# Antibody Fv variants against a Vibrio Abi family protein

The target was an Abi family protein from Vibrio, possibly a single domain of it: MAYGKPKRLSKFLPHTTFDDVFALYIFDKRLRILFLDAIERIEINVRNVMAHTLGKHDPMAYLNDSFINPKNCQDLYPSKNKWEKLQDRHQEELGRCQEECINWHRKTNREIPIWAAVEAWSLGSISKYYGLLKGGYQNEIAKT

The starting Fv, numbered sequentially along each chain: VH: EVQLVESGGGLVQPKGSLKLSCAASGFSFGYFSMNWVRQAPGKGLEWVARISVKTNNYVTYYADSVKDRFTISRDDSQSMLYLQMNNLKTEDTAMYYCVRGDEDYWGQGTSVTVSS VL: DIQMTQSPASLSASVGETVTITCRASGNIDNNLAWFQQKQGKSPQLLVYNADTLLDGVPSRFSGSGSGTQYSLKINSLQPEDFGSYYCQHDDVNPWTFGGGTKLEIK

The two are predicted to dock like this:
Amino acid sequence: MAYGKPKRLSKFLPHTTFDDVFALYIFDKRLRILFLDAIERIEINVRNVMAHTLGKHDPMAYLNDSFINPKNCQDLYPSKNKWEKLQDRHQEELGRCQEECINWHRKTNREIPIWAAVEAWSLGSISKYYGLLKGGYQNEIAKT
Amino acid sequence: EVQLVESGGGLVQPKGSLKLSCAASGFSFGYFSMNWVRQAPGKGLEWVARISVKTNNYVTYYADSVKDRFTISRDDSQSMLYLQMNNLKTEDTAMYYCVRGDEDYWGQGTSVTVSS
Amino acid sequence: DIQMTQSPASLSASVGETVTITCRASGNIDNNLAWFQQKQGKSPQLLVYNADTLLDGVPSRFSGSGSGTQYSLKINSLQPEDFGSYYCQHDDVNPWTFGGGTKLEIK
């Protein structure tokens, strides 16, 4: 009934090459989608691990300079040091964020704890924050 | 140059009150949490209180030994840290240090003696 | 709260000797440990943070080590300016807890 099998001369010339190129294209596209999904899952996990690990010490850890390696707080006054720059960036990202949990805190005039705040930050900001932490906290986060 | 200069210590009777001050300079004061740490004569160091930054609503923390008797506060416009000490006890006798939250900078201390 | 037990309480040594001060935590503190030096009549000064990292400007004869609940400060080739008191601190956000101190005296 169905003449599903091609019997044409074109399938013997570079036709297997055409099907192979198309299959490789589809495979490559699916592979890229899989990598993007995996990257997204890693990002979600990093946010959650950081928020949980630091938040158990202080729900407002991202505002607390006691977590920060002293070398990142060295006096550059009147220029800003790494901690001061990070604080400004975090507040800027919080101000632009439209995530519902952050909007709820704004509407109720409540503090924004680290587990809500991490949703507002870029992965680059999270990576920079991790790099400023005292090593004990870095190690605690990395164990997870 | 970062400087922390405490003042306001002295001799006070039990159940009395005293207010300590710490003048800060050489850094952006409002970006740092601030602490009081004390040292009784011949003894070790004891953390007393902490106050957070404006973006954290100036949240305060206290050691159990001073809770409800001491009040930490700050004035970012004048770069000043304060410790109001009420209902003082002889065990509050100590040198009191102003300490920045990253622990790298300590003041010279101000002495408080609580004695009859 | 984590309790810090520091030993010895006092230590006498000659210039040029190597000394070690130890600090034991009542639970794992994940290298959240600092060492301070306090010379008589002065405020404490940070020497080591993160258990093993020297603050800029601290002489290389100082070194910190340890993990978990056991930590040490080592002073190689002791100099006259090194005598004074030393304190370890678990520097978690609140409360900060300090060891009882070690008084280092020159023989």
């Amino acid at each position: 009934m169905a003449y599903g099998k091609p019997k044409r001369l074109s399938k013997f010339l570079p036709h297997t090459t055409f099907d192979d190129v198309f299959a490789l294209y589809i495979f490559d596209k699916r592979l890229r989608i899989l990598f993007l999904d995996a990257i997204e899952r890693i990002e979600i996990n990093v946010r959650n691990v950081m928020a949980h690990t630091l938040g158990k010490h202080d729900p407002m850890a991202y505002l607390n300079d006691s977590f920060i390696n002293p070398k990142n707080c060295q006096d550059l006054y009147p220029s800003k040091n790494k901690w001061e720059k990070l604080q400004d960036r975090h507040q800027e990202e919080l101000g632009r964020c439209q995530e519902e949990c952050i909007n709820w805190h704004r509407k109720t005039n409540r503090e924004i704890p680290i587990w809500a705040a991490v949703e507002a930050w870029s992965l680059g900001s999270i990576s920079k924050y991790y790099g400023l932490l005292k090593g004990g906290y870095q190690n605690e986060i990395a164990k997870t | 140059e970062v400087q922390l200069v405490e003042s306001g210590g002295g001799l006070v009777q039990p159940k009395g009150s005293l207010k300590l001050s710490c003048a800060a300079s050489g850094f952006s004061f409002g970006y740092f949490s601030m602490n009081w740490v004390r040292q009784a004569p011949g003894k070790g160091l004891e953390w007393v209180a902490r106050i957070s930054v404006k973006t954290n609503n100036y949240v305060t923390y206290y050691a159990d030994s001073v809770k409800d008797r001491f009040t930490i506060s700050r004035d970012d416009s004048q770069s000043m840290l304060y410790l109001q000490m009420n209902n003082l006890k002889t065990e509050d006798t100590a040198m009191y240090y102003c300490v920045r939250g990253d622990e790298d900078y300590w003041g010279q201390g101000t002495s408080v003696t609580v004695s009859s | 709260d984590i309790q810090m037990t520091q030993s010895p309480a006092s230590l006498s040594a000659s210039v040029g000797e190597t000394v070690t001060i130890t600090c034991r935590a009542s639970g794992n503190i994940d290298n959240n440990l600092a060492w301070f030096q306090q010379k008589q009549g002065k405020s404490p000064q940070l020497l080591v943070y993160n258990a093993d990292t020297l603050l800029d400007g601290v002489p290389s004869r100082f070194s910190g080590s340890g993990s978990g609940t056991q930590y040490s400060l080592k002073i190689n080739s002791l100099q006259p300016e090194d005598f004074g008191s030393y304190y370890c601190q678990h520097d978690d956000v609140n409360p900060w807890t300090f060891g009882g101190g070690t008084k280092l005296e020159i023989k």

All structures and outcomes here were computed rather than measured, and real binding may differ.

## Round 1: VL N32L

With N32L in CDR-L1, the Fv was predicted to bind better than the starting design. Asn32 had rested against the target's Gly136 and Tyr137, and leucine kept the same neighbours. A hydrocarbon side chain probably suited this glycine and aromatic surface better than an amide with no hydrogen bond to the target. This variant became the reference.

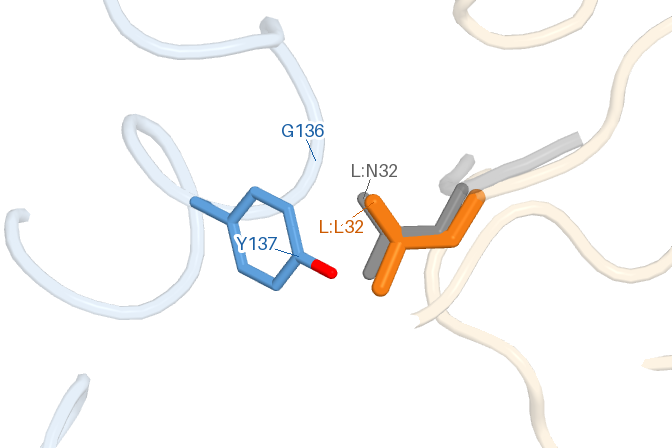
VL N32L beside target Gly136 and Tyr137, with the old side chain gray, the new one orange and target residues blue. Each close-up shows one of several predicted models, with close polar atoms joined by dashes; only those that persist from model to model count as bonds in the text.

## Round 2: VH F32N

Predicted affinity fell with F32N in CDR-H1. The phenylalanine ring had sat against target Asp65, Cys73 and Trp83, whereas asparagine only grazed Asp65. Next door, VH Tyr31 lost its hold on Trp83 and Gln87. New contacts with target Pro70, Lys71 and Lys134 apparently could not make up for the missing ring, and Phe32 stayed.

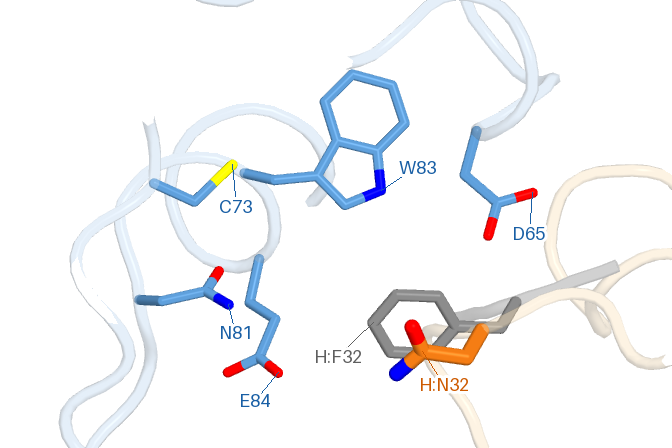
VH F32N with target Asp65, Cys73, Asn81, Trp83 and Glu84.

## Round 3: VH Y31G + VL D92F

Y31G in CDR-H1 together with D92F in CDR-L3 was expected to give a far weaker binder. VH Tyr31 had hydrogen-bonded to target Lys80 and Asp88, and VL Asp92 to target His57 and Tyr137. Neither replacement side chain can make such bonds, but the variant could not be placed reliably, so its contacts were unknown. The loss could not be assigned to either swap, and both were dropped.

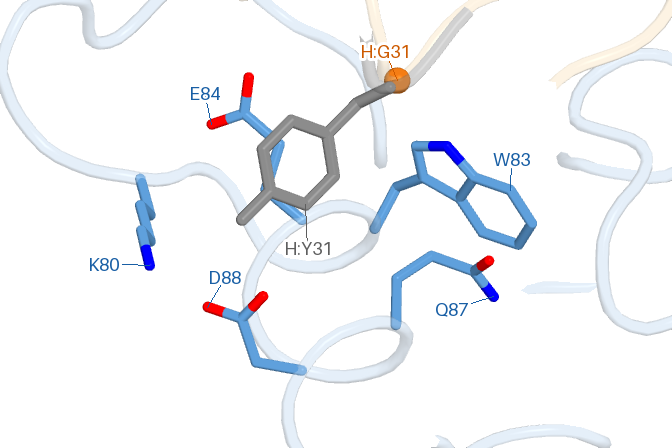
VH Y31G, laid onto the earlier design's pose, with target Lys80, Trp83, Glu84, Gln87 and Asp88.

## Round 4: VH N57K

N57K in CDR-H2 left predicted affinity about the same. Asparagine had only brushed target Glu111, and lysine brushed both Glu111 and Asn109. Despite the nearby acid, no salt bridge formed, and the reference was retained.

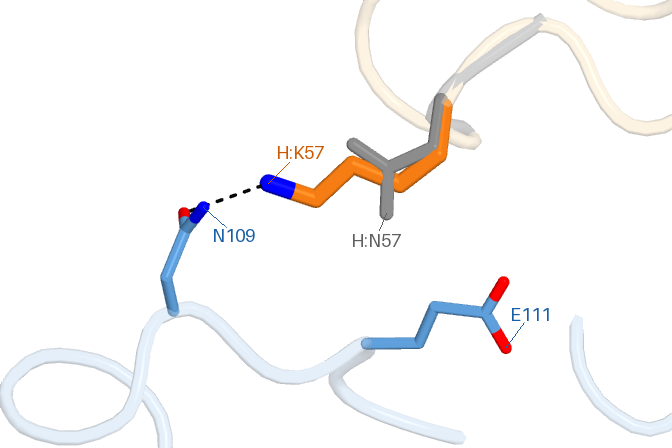
VH N57K near target Asn109 and Glu111.

## Round 5: VH G101Y

The CDR-H3 variant G101Y was predicted to bind worse. Glycine had made a backbone hydrogen bond to target Ser66, which tyrosine traded for side-chain contact with Asp65 and Cys73. VH Arg100 also lost its bond to the Cys73 backbone, and VH Phe32 its contact with Asp65. The loop seemed to have little room for a side chain here, and glycine was kept.

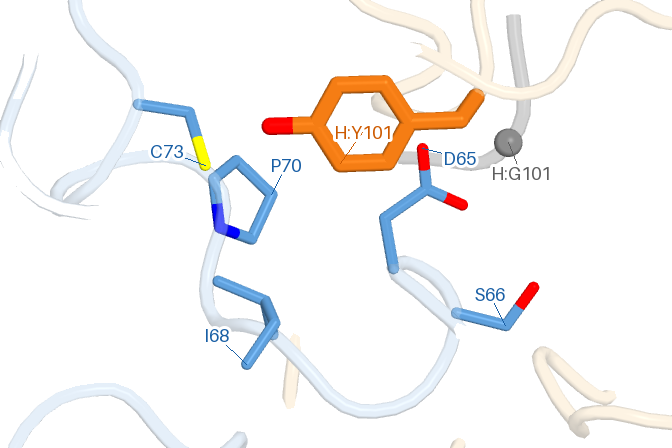
VH G101Y with target Asp65, Ser66, Ile68, Pro70 and Cys73.

## Round 6: VH Y31F

Y31F in CDR-H1 lowered predicted affinity sharply. Tyrosine had lain along Glu84, Gln87 and Asp88 on a target helix, hydrogen-bonding to Lys80 and Asp88 and, through its backbone, to Trp83. Phenylalanine kept only the Glu84 contact, and VH Phe32 came away from Cys73 and Trp83. Since just a hydroxyl had been removed, that group probably held the ring in place on this charged surface. The swap was discarded.

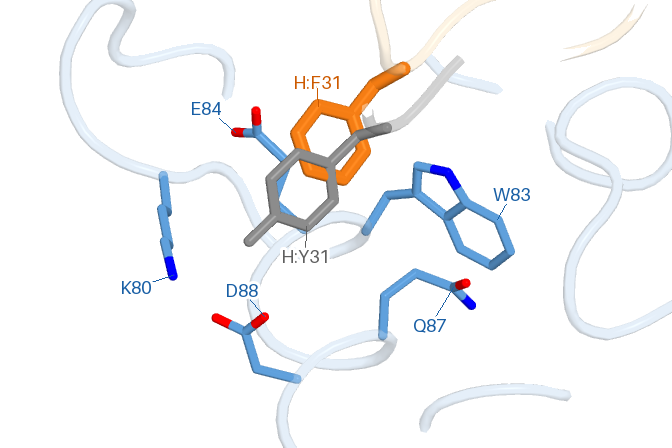
VH Y31F with target Lys80, Trp83, Glu84, Gln87 and Asp88.

## Round 7: VH E103M

E103M in CDR-H3 was expected to make a much weaker binder. Glutamate had formed a salt bridge with target Lys134, while methionine found no lasting partner and the Fv adopted a different pose. The charge pair may therefore have helped fix the orientation of the whole antibody. Glu103 remained.

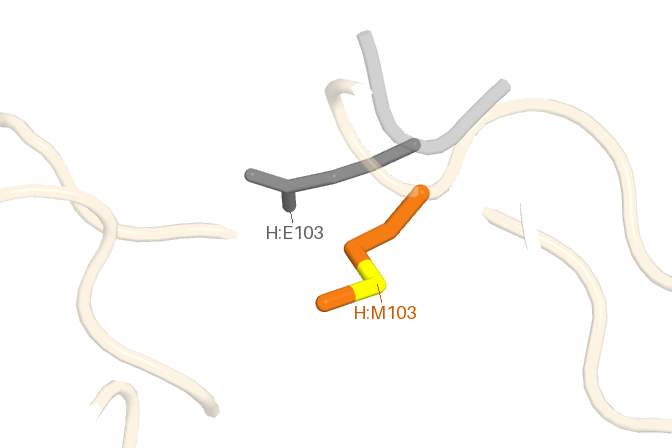
VH E103M, with the old binder laid onto the new pose and no target residue close enough to draw.

## Round 8: VH S28N + VL D56S

Combining S28N in CDR-H1 with D56S in CDR-L2 made little difference to predicted binding. VH Asn28 preserved serine's hydrogen bond to target Glu84 and added contact with Tyr77, while VL Ser56 gave up aspartate's bond to target Gln74. The effects may have cancelled, or both may have been small. Neither swap was carried forward.

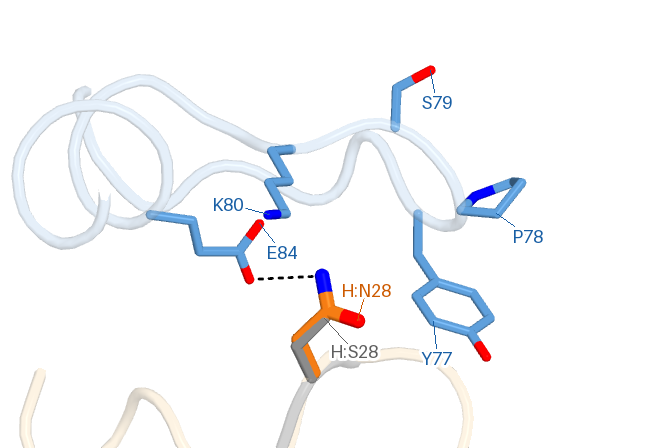
VH S28N with target Tyr77, Pro78, Ser79, Lys80 and Glu84.

## Round 9: VH F32Y

Predicted affinity rose with F32Y in CDR-H1. Tyrosine kept the ring contacts with target Asp65, Cys73 and Trp83, and added hydrogen bonds to Asn81 and Glu84. VL Asp56 lost its bond to target Gln74, but the balance was favorable. Taken with F32N, this suggested that the site needed an aromatic ring and rewarded a polar tip on it. The variant became the reference, carrying VL Leu32 with it.

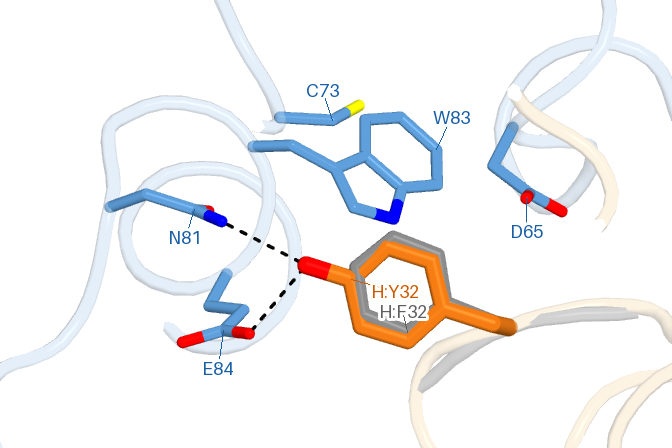
VH F32Y with target Asp65, Cys73, Asn81, Trp83 and Glu84.

## Round 10: VH G101E

With G101E in CDR-H3, the Fv was predicted to bind far worse. Glutamate still hydrogen-bonded to target Ser66, but glycine's backbone bond was gone, and VH Tyr32 lost contact with Asp65 and Cys73. As with tyrosine at position 101, a side chain seemed to disturb the close fit of the neighbouring loops, and a negative charge near target Asp65 may have added to the cost. Glycine stayed.

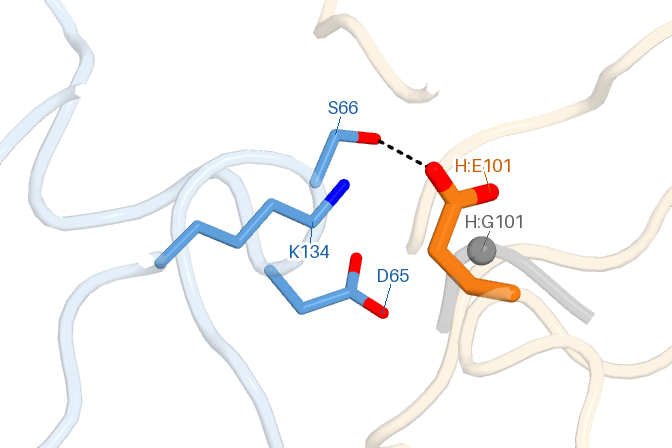
VH G101E with target Asp65, Ser66 and Lys134.

## Round 11: VH G26E

Predicted affinity was essentially unchanged by G26E in CDR-H1. Glycine and glutamate alike only skimmed target Asp75 and Tyr77, as might be expected at the rim of an interface. The swap was not adopted.

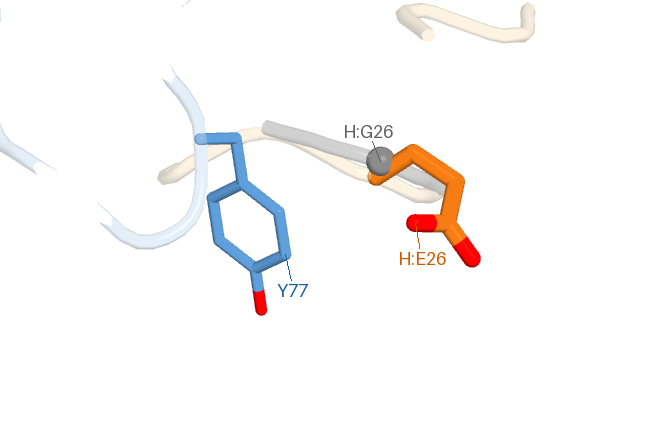
VH G26E near target Tyr77.

## Round 12: VH S28A

The CDR-H1 variant S28A was expected to bind about as well as the reference. In this background, serine made only glancing contact with target Tyr77 and Glu84, and alanine did the same. The hydroxyl appeared dispensable, though with nothing gained, serine was kept.

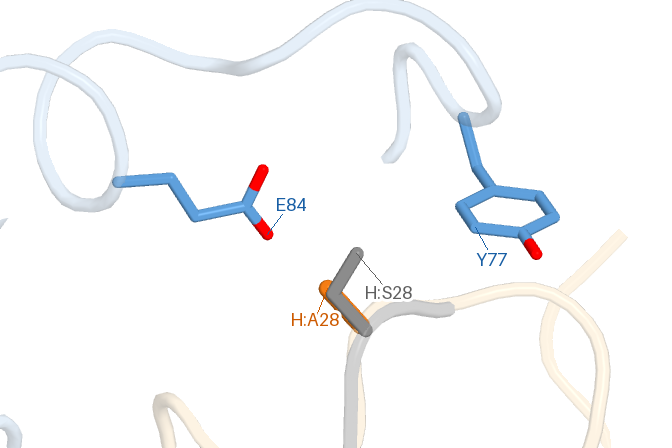
VH S28A near target Tyr77 and Glu84.

## Round 13: VH Y32F + VL D92Y

Predicted affinity fell steeply with Y32F in CDR-H1 plus D92Y in CDR-L3. No trustworthy pose emerged. The VH swap removed the hydroxyl that had reached target Asn81 and Glu84, but it merely restored the round 1 design, which had docked well. That pointed to D92Y as the main problem. As with D92F, a bulky ring had replaced the small acid bonded to target His57 and Tyr137, and perhaps did not fit. The reference stood.

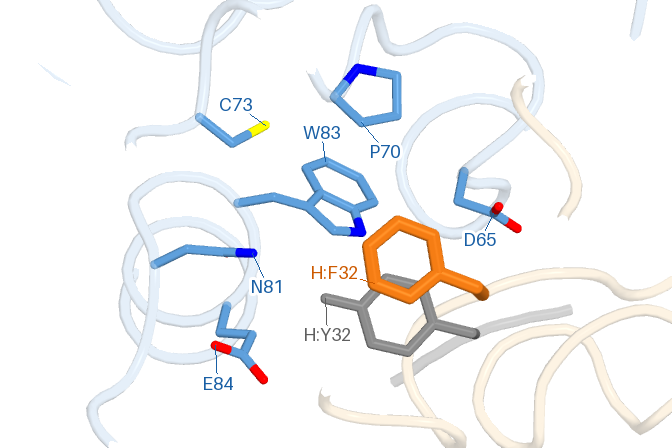
VH Y32F with target Asp65, Pro70, Cys73, Asn81, Trp83 and Glu84.

## Round 14: VH S33D + VH D104T

S33D in CDR-H1 with D104T in CDR-H3 was expected to give a stronger binder. Asp33 kept the backbone hydrogen bond to target Asp65 and gained contact with Asn64, but lost serine's side-chain bond and brought a like charge close to Asp65. Asp104 had had no regular partner, whereas threonine rested on target Pro70, which VL Leu46 no longer touched.

Threonine's methyl group plausibly suited the proline ring, while the contacts offered no clear case for Asp33. Neither swap was tested alone, so neither could take the credit. Both entered the reference.

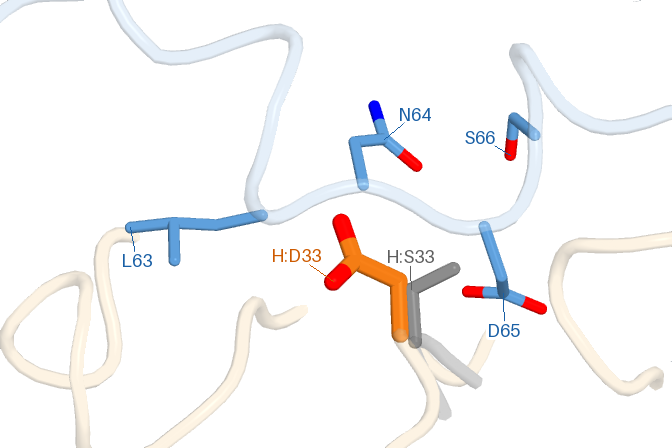
VH S33D with target Leu63, Asn64, Asp65 and Ser66.

## Round 15: VL V93T

V93T in CDR-L3 was predicted to bind much worse. Valine had nestled against target His57 and Phe67. Threonine left both and only grazed Lys134, and VH Tyr31 lost its bond to target Lys80. The two side chains are similar in shape, so the likely cause was a hydroxyl replacing a methyl against an aromatic patch. Valine was retained.

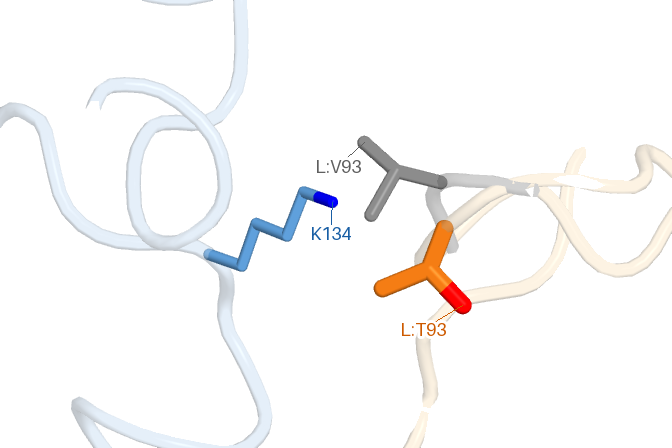
VL V93T near target Lys134, with the old binder laid onto the new pose.

## The final design

The best design was that of round 14, carrying VL N32L + VH F32Y + VH S33D + VH D104T. Its interface was modelled with confidence, and it was predicted to bind far better than the starting Fv.

Its sequence: VH: EVQLVESGGGLVQPKGSLKLSCAASGFSFGYYDMNWVRQAPGKGLEWVARISVKTNNYVTYYADSVKDRFTISRDDSQSMLYLQMNNLKTEDTAMYYCVRGDETYWGQGTSVTVSS VL: DIQMTQSPASLSASVGETVTITCRASGNIDNLLAWFQQKQGKSPQLLVYNADTLLDGVPSRFSGSGSGTQYSLKINSLQPEDFGSYYCQHDDVNPWTFGGGTKLEIK

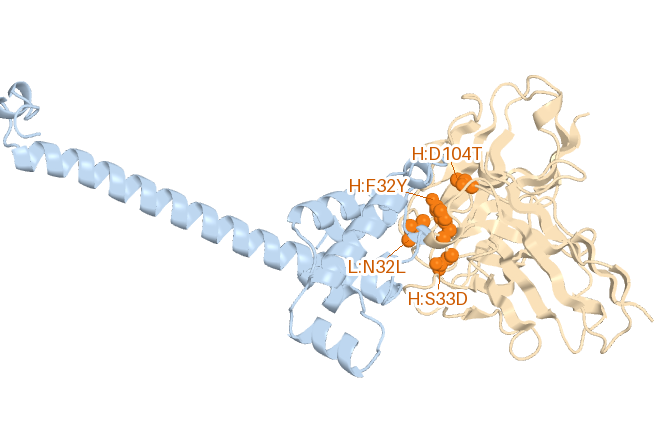
The whole final complex, with the target pale blue, the binder pale orange and side chains that differ from the start as orange spheres.

## What the predictions favored for this target

In VH, the predictions favored tyrosines at both 31 and 32, with rings against the target helix around Trp83 and hydrogen bonds to Lys80, Asn81, Glu84 and Asp88. CDR-H3 did best with glycine at 101, close to target Ser66, and an acid at 103 paired with target Lys134. VH Asp33 and Thr104 were supported only as a pair.

In VL, they favored nonpolar side chains on the target's aromatic patches: Leu32 against Gly136 and Tyr137, and Val93 against His57 and Phe67. Between these, VL 92 appeared to need a small hydrogen-bonding residue such as aspartate.

The changes to avoid were removing the hydroxyl at VH 31 or the ring at VH 32, adding bulk at VH 101, neutralizing VH 103, making VL 93 polar and, probably, placing an aromatic at VL 92. Swaps at the peripheral VH positions 26, 28 and 57 left predicted binding about where it was.